The starting design was an antibody Fv that sat across several strands and neighbouring loops of a thermonuclease from Aliiroseovarius, with both VH and VL in contact. All structures and binding outcomes here were computed, not measured.

Target: MDTNLVIYCGLTLLIFYTLAERIAPVPRVNEIDGCRLGYVYDGDTVELKCPDRKRTARLVGFDTPETKDPGCAAEKALGDRATARLRQIVDGASISFQHEGYDKFGRELVRMTADGRDVGDALISEGLAVRYDRGSRINWCKRLNG

Starting design: VH: QVQLVQSGAEVKKPGSSVKVSCKASGYTSAVDFIHWVRQAPGQGLEWIGYIDVPPGDTEYNQKFKDKATITADESTNTAYMELSSLRSEDTAVYYCARYDEDGIYWGQGTLVTVSS VL: DIQMTQSPSTLSASVGDRVTITCSASSSVPLVHWYQQKPGKAPKLLIYTVSNLESGVPARFSGSGSGTEFTLTISSLQPDDFATYYCHQDYYTPQTFGQGTKVEVK

Computed backbone of the complex, before any changes:
Amino acid sequence: MDTNLVIYCGLTLLIFYTLAERIAPVPRVNEIDGCRLGYVYDGDTVELKCPDRKRTARLVGFDTPETKDPGCAAEKALGDRATARLRQIVDGASISFQHEGYDKFGRELVRMTADGRDVGDALISEGLAVRYDRGSRINWCKRLNG
Amino acid sequence: QVQLVQSGAEVKKPGSSVKVSCKASGYTSAVDFIHWVRQAPGQGLEWIGYIDVPPGDTEYNQKFKDKATITADESTNTAYMELSSLRSEDTAVYYCARYDEDGIYWGQGTLVTVSS
Amino acid sequence: DIQMTQSPSTLSASVGDRVTITCSASSSVPLVHWYQQKPGKAPKLLIYTVSNLESGVPARFSGSGSGTEFTLTISSLQPDDFATYYCHQDYYTPQTFGQGTKVEVK
């Protein structure tokens, strides 16, 4: 019978638990599947940095205006704002990813949260994105120019 | 209509270096990965590495990490690959390739011949 | 590293033949691409992401597979199809190509 070993193991576990609570609440990099956020390319496209790969990821659940090949100046302007805002949202934030498959071009489809909030929800609430599930993208220029 | 235009063929002596350029034209996406691939005469394709522009990060196949240095000039939309300490077995066609949401695009290739 | 092994290395065929080329990965990959290459030319993308036909590629080309086994099929070989074919995985680093399959005139 080793009562001292049981007490020692219990105290050790308690120490780890309390340290984990103080450290874990806001991790800067998501390590769930070994991947972390890399570069933010635009409002719905980011880089995943993983131990075994670096991939472009499409953020699912929302659509942002185009910045590279916009249909109009208003679309580019809003797309640039969405990109800048996403960069702010993720700066210093606790990031997590949920993998949801691959698109036909082999990009990773992910849902991303920053400090526990879906970044798509944040961008939509600020008027920088629209909910998008599937089907045709909206015409941003028609929406923005009315 | 992405086009990748590479610099012309080079003939080099062993021990020297060469710098191959790859200029991208056409409308680029926000994601711009430039990869380098080689093909020795009569052989298959080997991936050398890539550069992500922006932000300028690189990654190399371990086989080539002491041979190749990949750089880019974002202002001219041009990637470069420098091969150092050339040896006869470095004779190959070197391709640049660009991966983006519109597809996978290859340069025309640059023949580097290393002979004494 | 993920080794991509093509079979066969060389294939003799006649116009009109059905041609099947296989690509085996040493461990599972989610996707592969297929290229055609003719002497003195850069590789040309045929099939991306297992089964998607690149724009301008004839419908006689198709791709299939998953996990560790992938195939490229030419349903009725045409004179323009005599070339070397490569499979490619670009999901894991380092990217790797199959050693190639030369399709030549019987």

Numbering runs sequentially along each chain and follows no antibody scheme. VH CDR1 and CDR2 gathered around target Tyr39 and Tyr41, while VH Asp57 and Glu101 formed salt bridges with target Lys49 and Arg107, respectively. VL covered the target from Tyr102 to Gly106, and its CDR3 lay against target Asp52, Arg53 and Arg55. Each variant was made from the best design so far and compared with it, and only predicted improvements were carried forward.

VH Asp57 to Leu, in CDR2, was predicted to weaken binding greatly. The aspartate had paired with target Lys49, although it also sat near the negative charge of target Glu47. The variant could not be placed reliably on the target, so its contacts were unknown. Losing the salt bridge and putting a greasy side chain among charges probably outweighed any relief from repulsion.

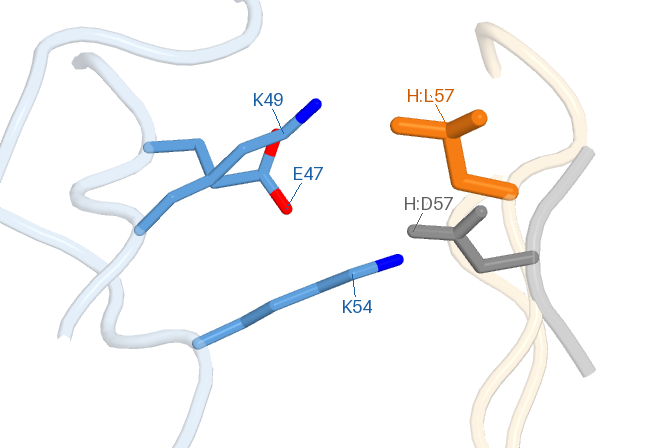
VH Asp57 to Leu, with the old side chain in gray, the new one in orange, and target Glu47, Lys49 and Lys54 in blue. Each close-up shows one of several predicted models, with close polar atoms joined by dashes; the text follows the consensus of the predictions, so the two can differ.

VL Tyr91 to Phe, in CDR3, was expected to give a weaker binder. The tyrosine had packed against target Arg53, Arg55, Tyr102 and Glu108 and hydrogen bonded to all but Arg55. Phenylalanine kept most of the packing but lost the hydrogen bonds and the contact with Glu108. Since the residues differ only by a hydroxyl, that group appeared to matter in this polar patch.

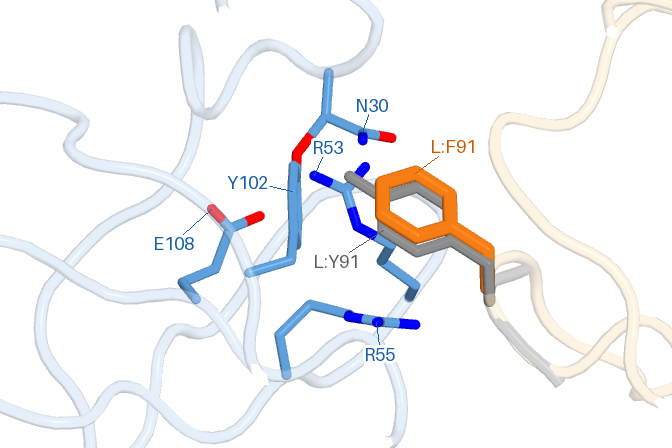
VL Tyr91 to Phe near target Arg53, Arg55, Tyr102 and Glu108, with the earlier binder overlaid on the new pose.

VH Val31 to Tyr, in CDR1, left predicted binding about the same, and valine stayed. Valine had touched target Tyr41, and the larger ring also reached target Thr45, Thr56 and Arg107. Meanwhile, VL Leu31 shifted from target Gly106 to Tyr102, and VL Thr49 stopped packing against target Lys104. The local gains may have been offset by these changes across the interface.

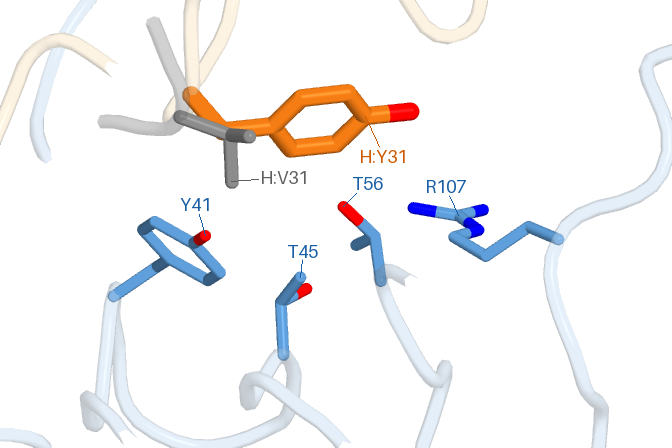
VH Val31 to Tyr with target Tyr41, Thr45, Thr56 and Arg107.

VH Pro54 to Ala, in CDR2, was predicted to strengthen binding and was kept. Both residues rested against target Tyr39, so the differences lay nearby: VH Phe33 gained contact with target Lys54 and Thr56, and VH Asp52 also packed against Lys54. Proline restricts the backbone, and removing one of two consecutive prolines may have let the loop and its neighbours settle more closely onto the target.

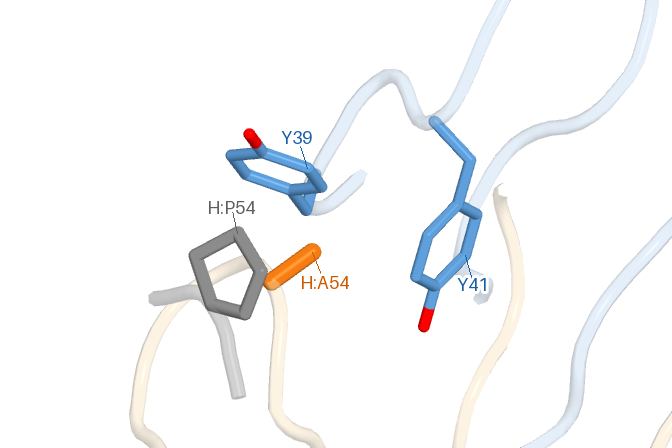
VH Pro54 to Ala beside target Tyr39 and Tyr41.

VL Tyr48 to Glu was predicted to be very harmful. Although it belonged to the framework, this tyrosine had lain against target Lys104 and Phe105, and with glutamate no dependable binding pose emerged. An acid beside a lysine can look attractive, but the site probably needed a broad ring against the lysine's hydrocarbon stem and the neighbouring phenylalanine.

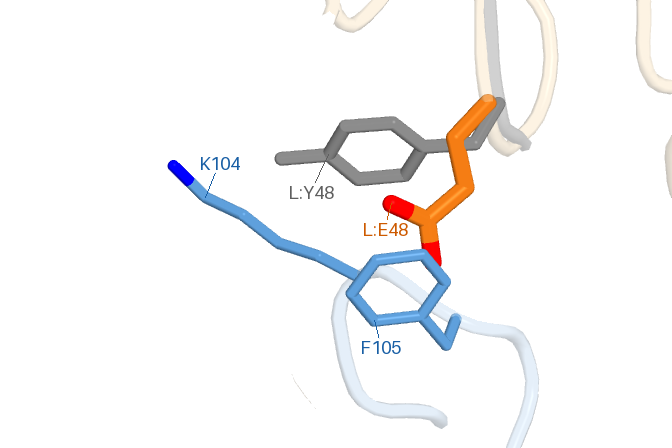
VL Tyr48 to Glu near target Lys104 and Phe105, with the variant overlaid on the earlier pose.

With VL Leu31 to Phe, in CDR1, the design was expected to be a stronger binder, and the mutation joined VH Ala54. Leucine had contacted target Gly106, while phenylalanine covered both Gly106 and Tyr102. Elsewhere, VH Tyr27 picked up target Asp69 and VL Thr49 picked up target Phe105. A flat ring plausibly suited this spot because glycine leaves its backbone accessible and the nearby tyrosine offers an aromatic partner.

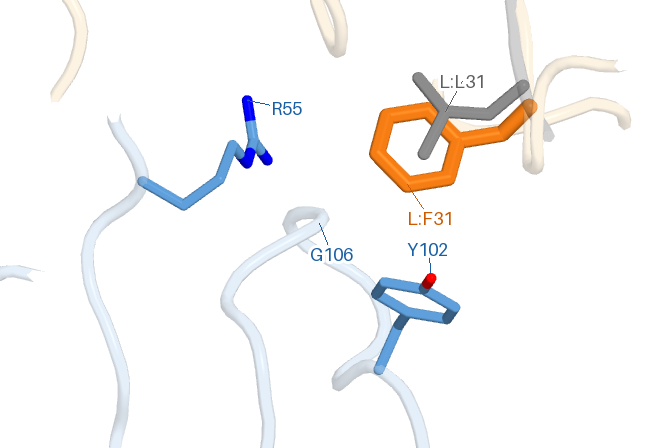
VL Leu31 to Phe with target Arg55, Tyr102 and Gly106.

VH Asp57 to Ser was predicted to weaken binding sharply. The mutation removed the charge that had paired with target Lys49, and the variant's placement was too uncertain to read contacts from. Serine is small and polar, so leucine's greasiness could not explain both results. The missing carboxylate was the likelier common cause.

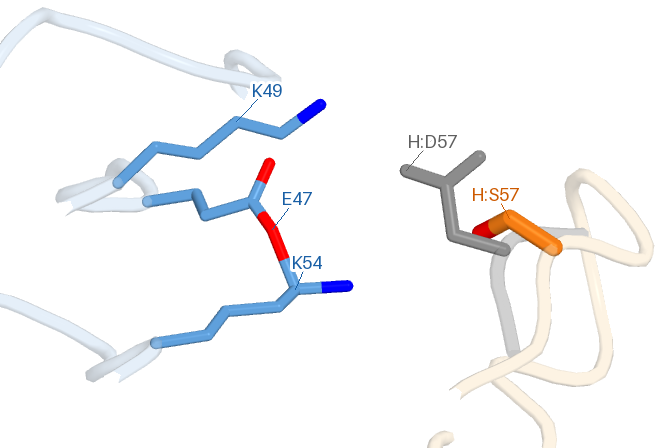
VH Asp57 to Ser near target Glu47, Lys49 and Lys54, with the variant overlaid on the earlier pose.

VH Asp52 to Glu, in CDR2, was predicted to be harmful. In the best design so far, the aspartate hydrogen bonded to target Tyr41, formed a salt bridge with target Lys54 and packed against both. Glutamate kept the hydrogen bond and remained near target Glu47, but lost the salt bridge and packing. Contacts also disappeared between VH Ala30 and target Tyr41, VH Phe33 and target Thr56, and VL Tyr92 and target Arg53. With the charge unchanged, the extra methylene apparently spoiled the fit.

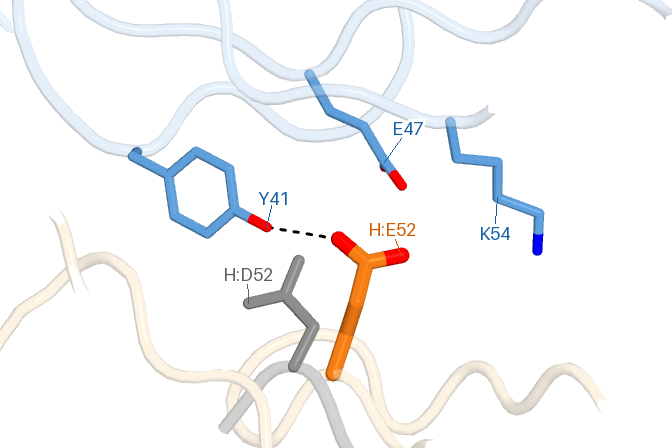
VH Asp52 to Glu among target Tyr41, Glu47 and Lys54.

VH Phe33 to Ile, in CDR1, was predicted to be helpful and was carried forward. Isoleucine retained the contact with target Lys54 but gave up target Thr56. VH Thr28 replaced VH Tyr27 against target Asp69, and VH Glu101 added packing with target Arg107. The contacts at the mutated position did not explain the gain, though a smaller, branched side chain may have let the surrounding loops sit better.

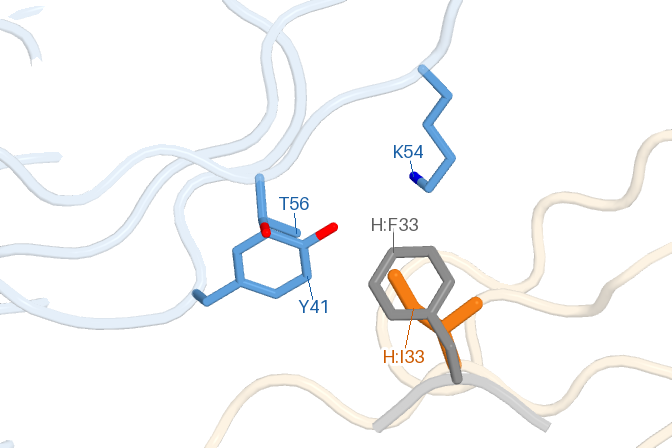
VH Phe33 to Ile with target Tyr41, Lys54 and Thr56.

VH Asp52 to Tyr was expected to make a much weaker binder. The ring lay against target Tyr41 and Glu47, but the hydrogen bond to Tyr41 and the salt bridge to target Lys54 were gone. VH Thr28 also lost target Asp69, and VH Ala30 lost target Tyr41 and Asp42. Together with the glutamate variant, this suggested that the position needed a short acid and that larger residues disturbed neighbouring CDR1.

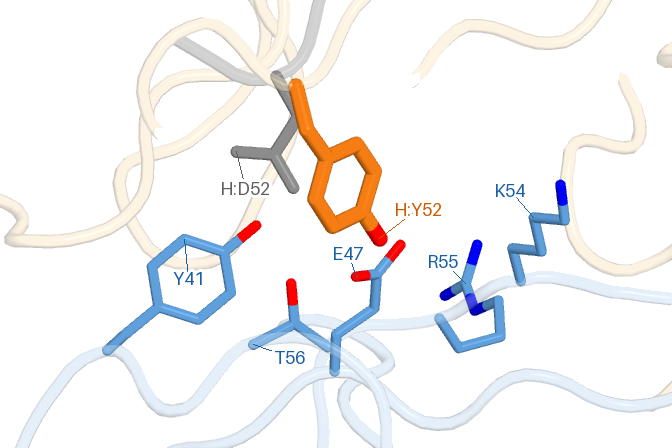
VH Asp52 to Tyr with target Tyr41, Glu47, Lys54, Arg55 and Thr56.

VL Tyr91 to Asp was predicted to weaken binding. Aspartate formed salt bridges with target Arg53 and Arg55, and VL Tyr92 gained a hydrogen bond to Arg53. However, the original tyrosine's packing and hydrogen bonds vanished, as did the contact of VL Pro30 with target Tyr102 and the backbone hydrogen bond from VL Asp90 to target Arg55. Charge pairing seemed a poor substitute for a ring and hydroxyl working together.

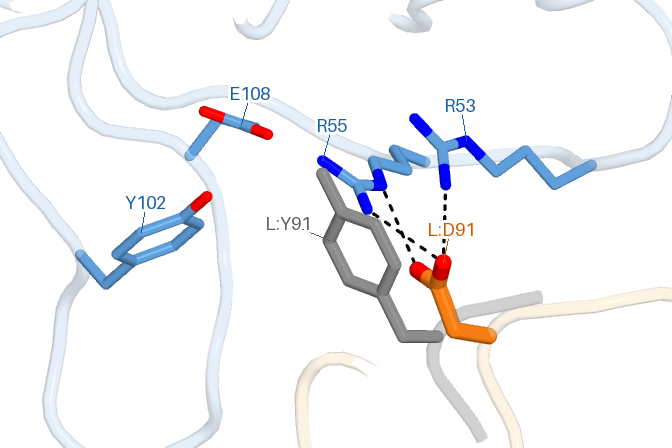
VL Tyr91 to Asp among target Arg53, Arg55, Tyr102 and Glu108.

VH Asp102 to Ser, in CDR3, was predicted to be harmless but no improvement, so it was not kept. Either side chain only grazed target Phe105. Unlike the CDR2 aspartates, this one had no salt bridge with the target to lose, which probably explained the tolerance.

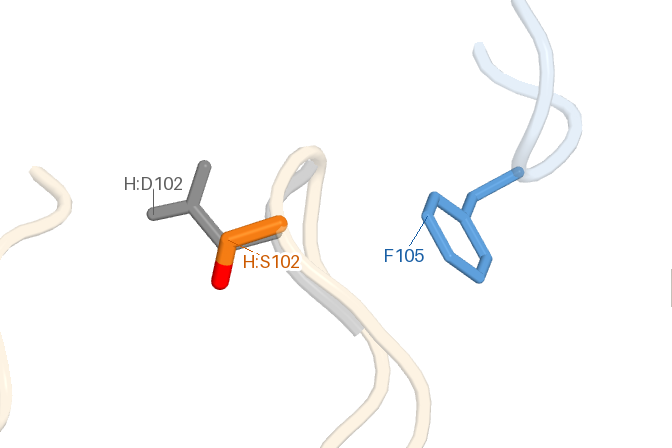
VH Asp102 to Ser beside target Phe105.

For VH Ile33 to Pro, the prediction was weaker binding. Isoleucine had leaned on target Lys54, whereas proline made no lasting target contact, and VH Thr28 and Ala30 lost their packing too. New salt bridges linked VH Asp32 to target Lys68 and VH Glu59 to target Lys54, although VH Arg98 came near the like charge of Lys68. Proline probably reshaped CDR1 at a cost that the new pairs did not repay.

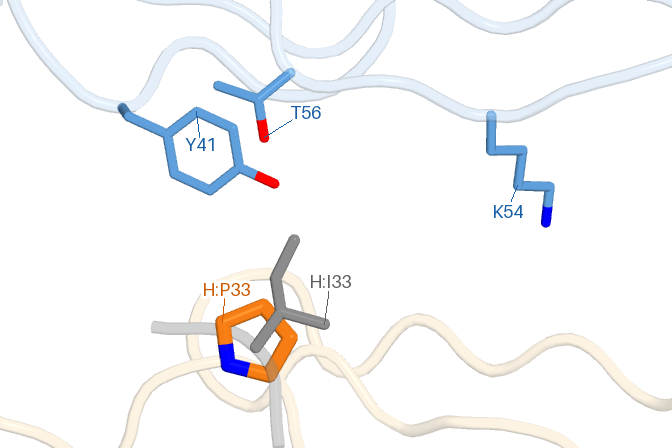
VH Ile33 to Pro with target Tyr41, Lys54 and Thr56.

VH Tyr50 to Phe, in CDR2, made little difference to predicted binding, and tyrosine was retained. Both rings packed against target Lys54. This hydroxyl had made no hydrogen bond to the target, which was likely why it was dispensable while that of VL Tyr91 was not.

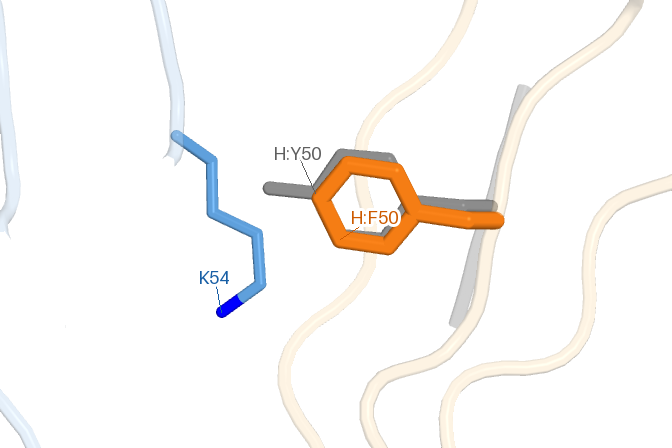
VH Tyr50 to Phe beside target Lys54.

VH Asp102 to Arg was predicted to be neutral and was not adopted. Where aspartate had brushed target Phe105, arginine reached target Asp69 and formed a salt bridge. The new contact brought no evident benefit, perhaps because a peripheral charge pair barely repays the cost of shedding water and ordering a long side chain.

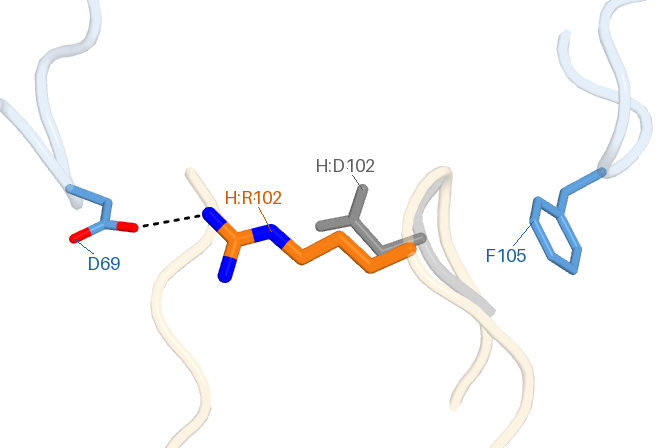
VH Asp102 to Arg with target Asp69 and Phe105.

The best design overall combined VH Pro54 to Ala, VL Leu31 to Phe and VH Phe33 to Ile. It was expected to be a much stronger binder than the starting design, and its interface was modelled with confidence.

Final design: VH: QVQLVQSGAEVKKPGSSVKVSCKASGYTSAVDIIHWVRQAPGQGLEWIGYIDVAPGDTEYNQKFKDKATITADESTNTAYMELSSLRSEDTAVYYCARYDEDGIYWGQGTLVTVSS VL: DIQMTQSPSTLSASVGDRVTITCSASSSVPFVHWYQQKPGKAPKLLIYTVSNLESGVPARFSGSGSGTEFTLTISSLQPDDFATYYCHQDYYTPQTFGQGTKVEVK

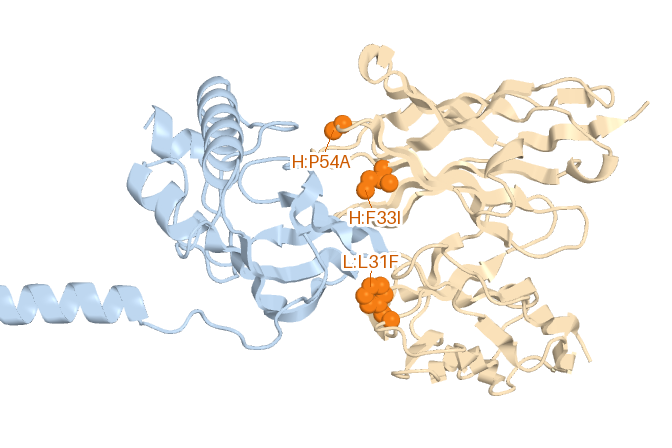
The final complex, with the target in pale blue, the binder in pale orange and the side chains changed from the start as orange spheres.

For this target, the predictions favored short acids at VH 52 and 57, the first engaging target Tyr41 and Lys54 and the second target Lys49. On VL they favored aromatics: Tyr91 with its hydroxyl among target Arg53, Tyr102 and Glu108, Tyr48 against target Lys104 and Phe105, and Phe31 over target Tyr102 and Gly106. Alanine was preferred to proline at VH 54, beside target Tyr39, and isoleucine to phenylalanine or proline at VH 33, against target Lys54. VH 31, 50 and 102 tolerated the mutations tried without predicted gain. The changes to avoid, by these predictions, were removing either VH CDR2 acid, lengthening VH Asp52, putting proline at VH 33, and trading the well-packed tyrosines at VL 48 and 91 for acids, even with a positive target residue close by.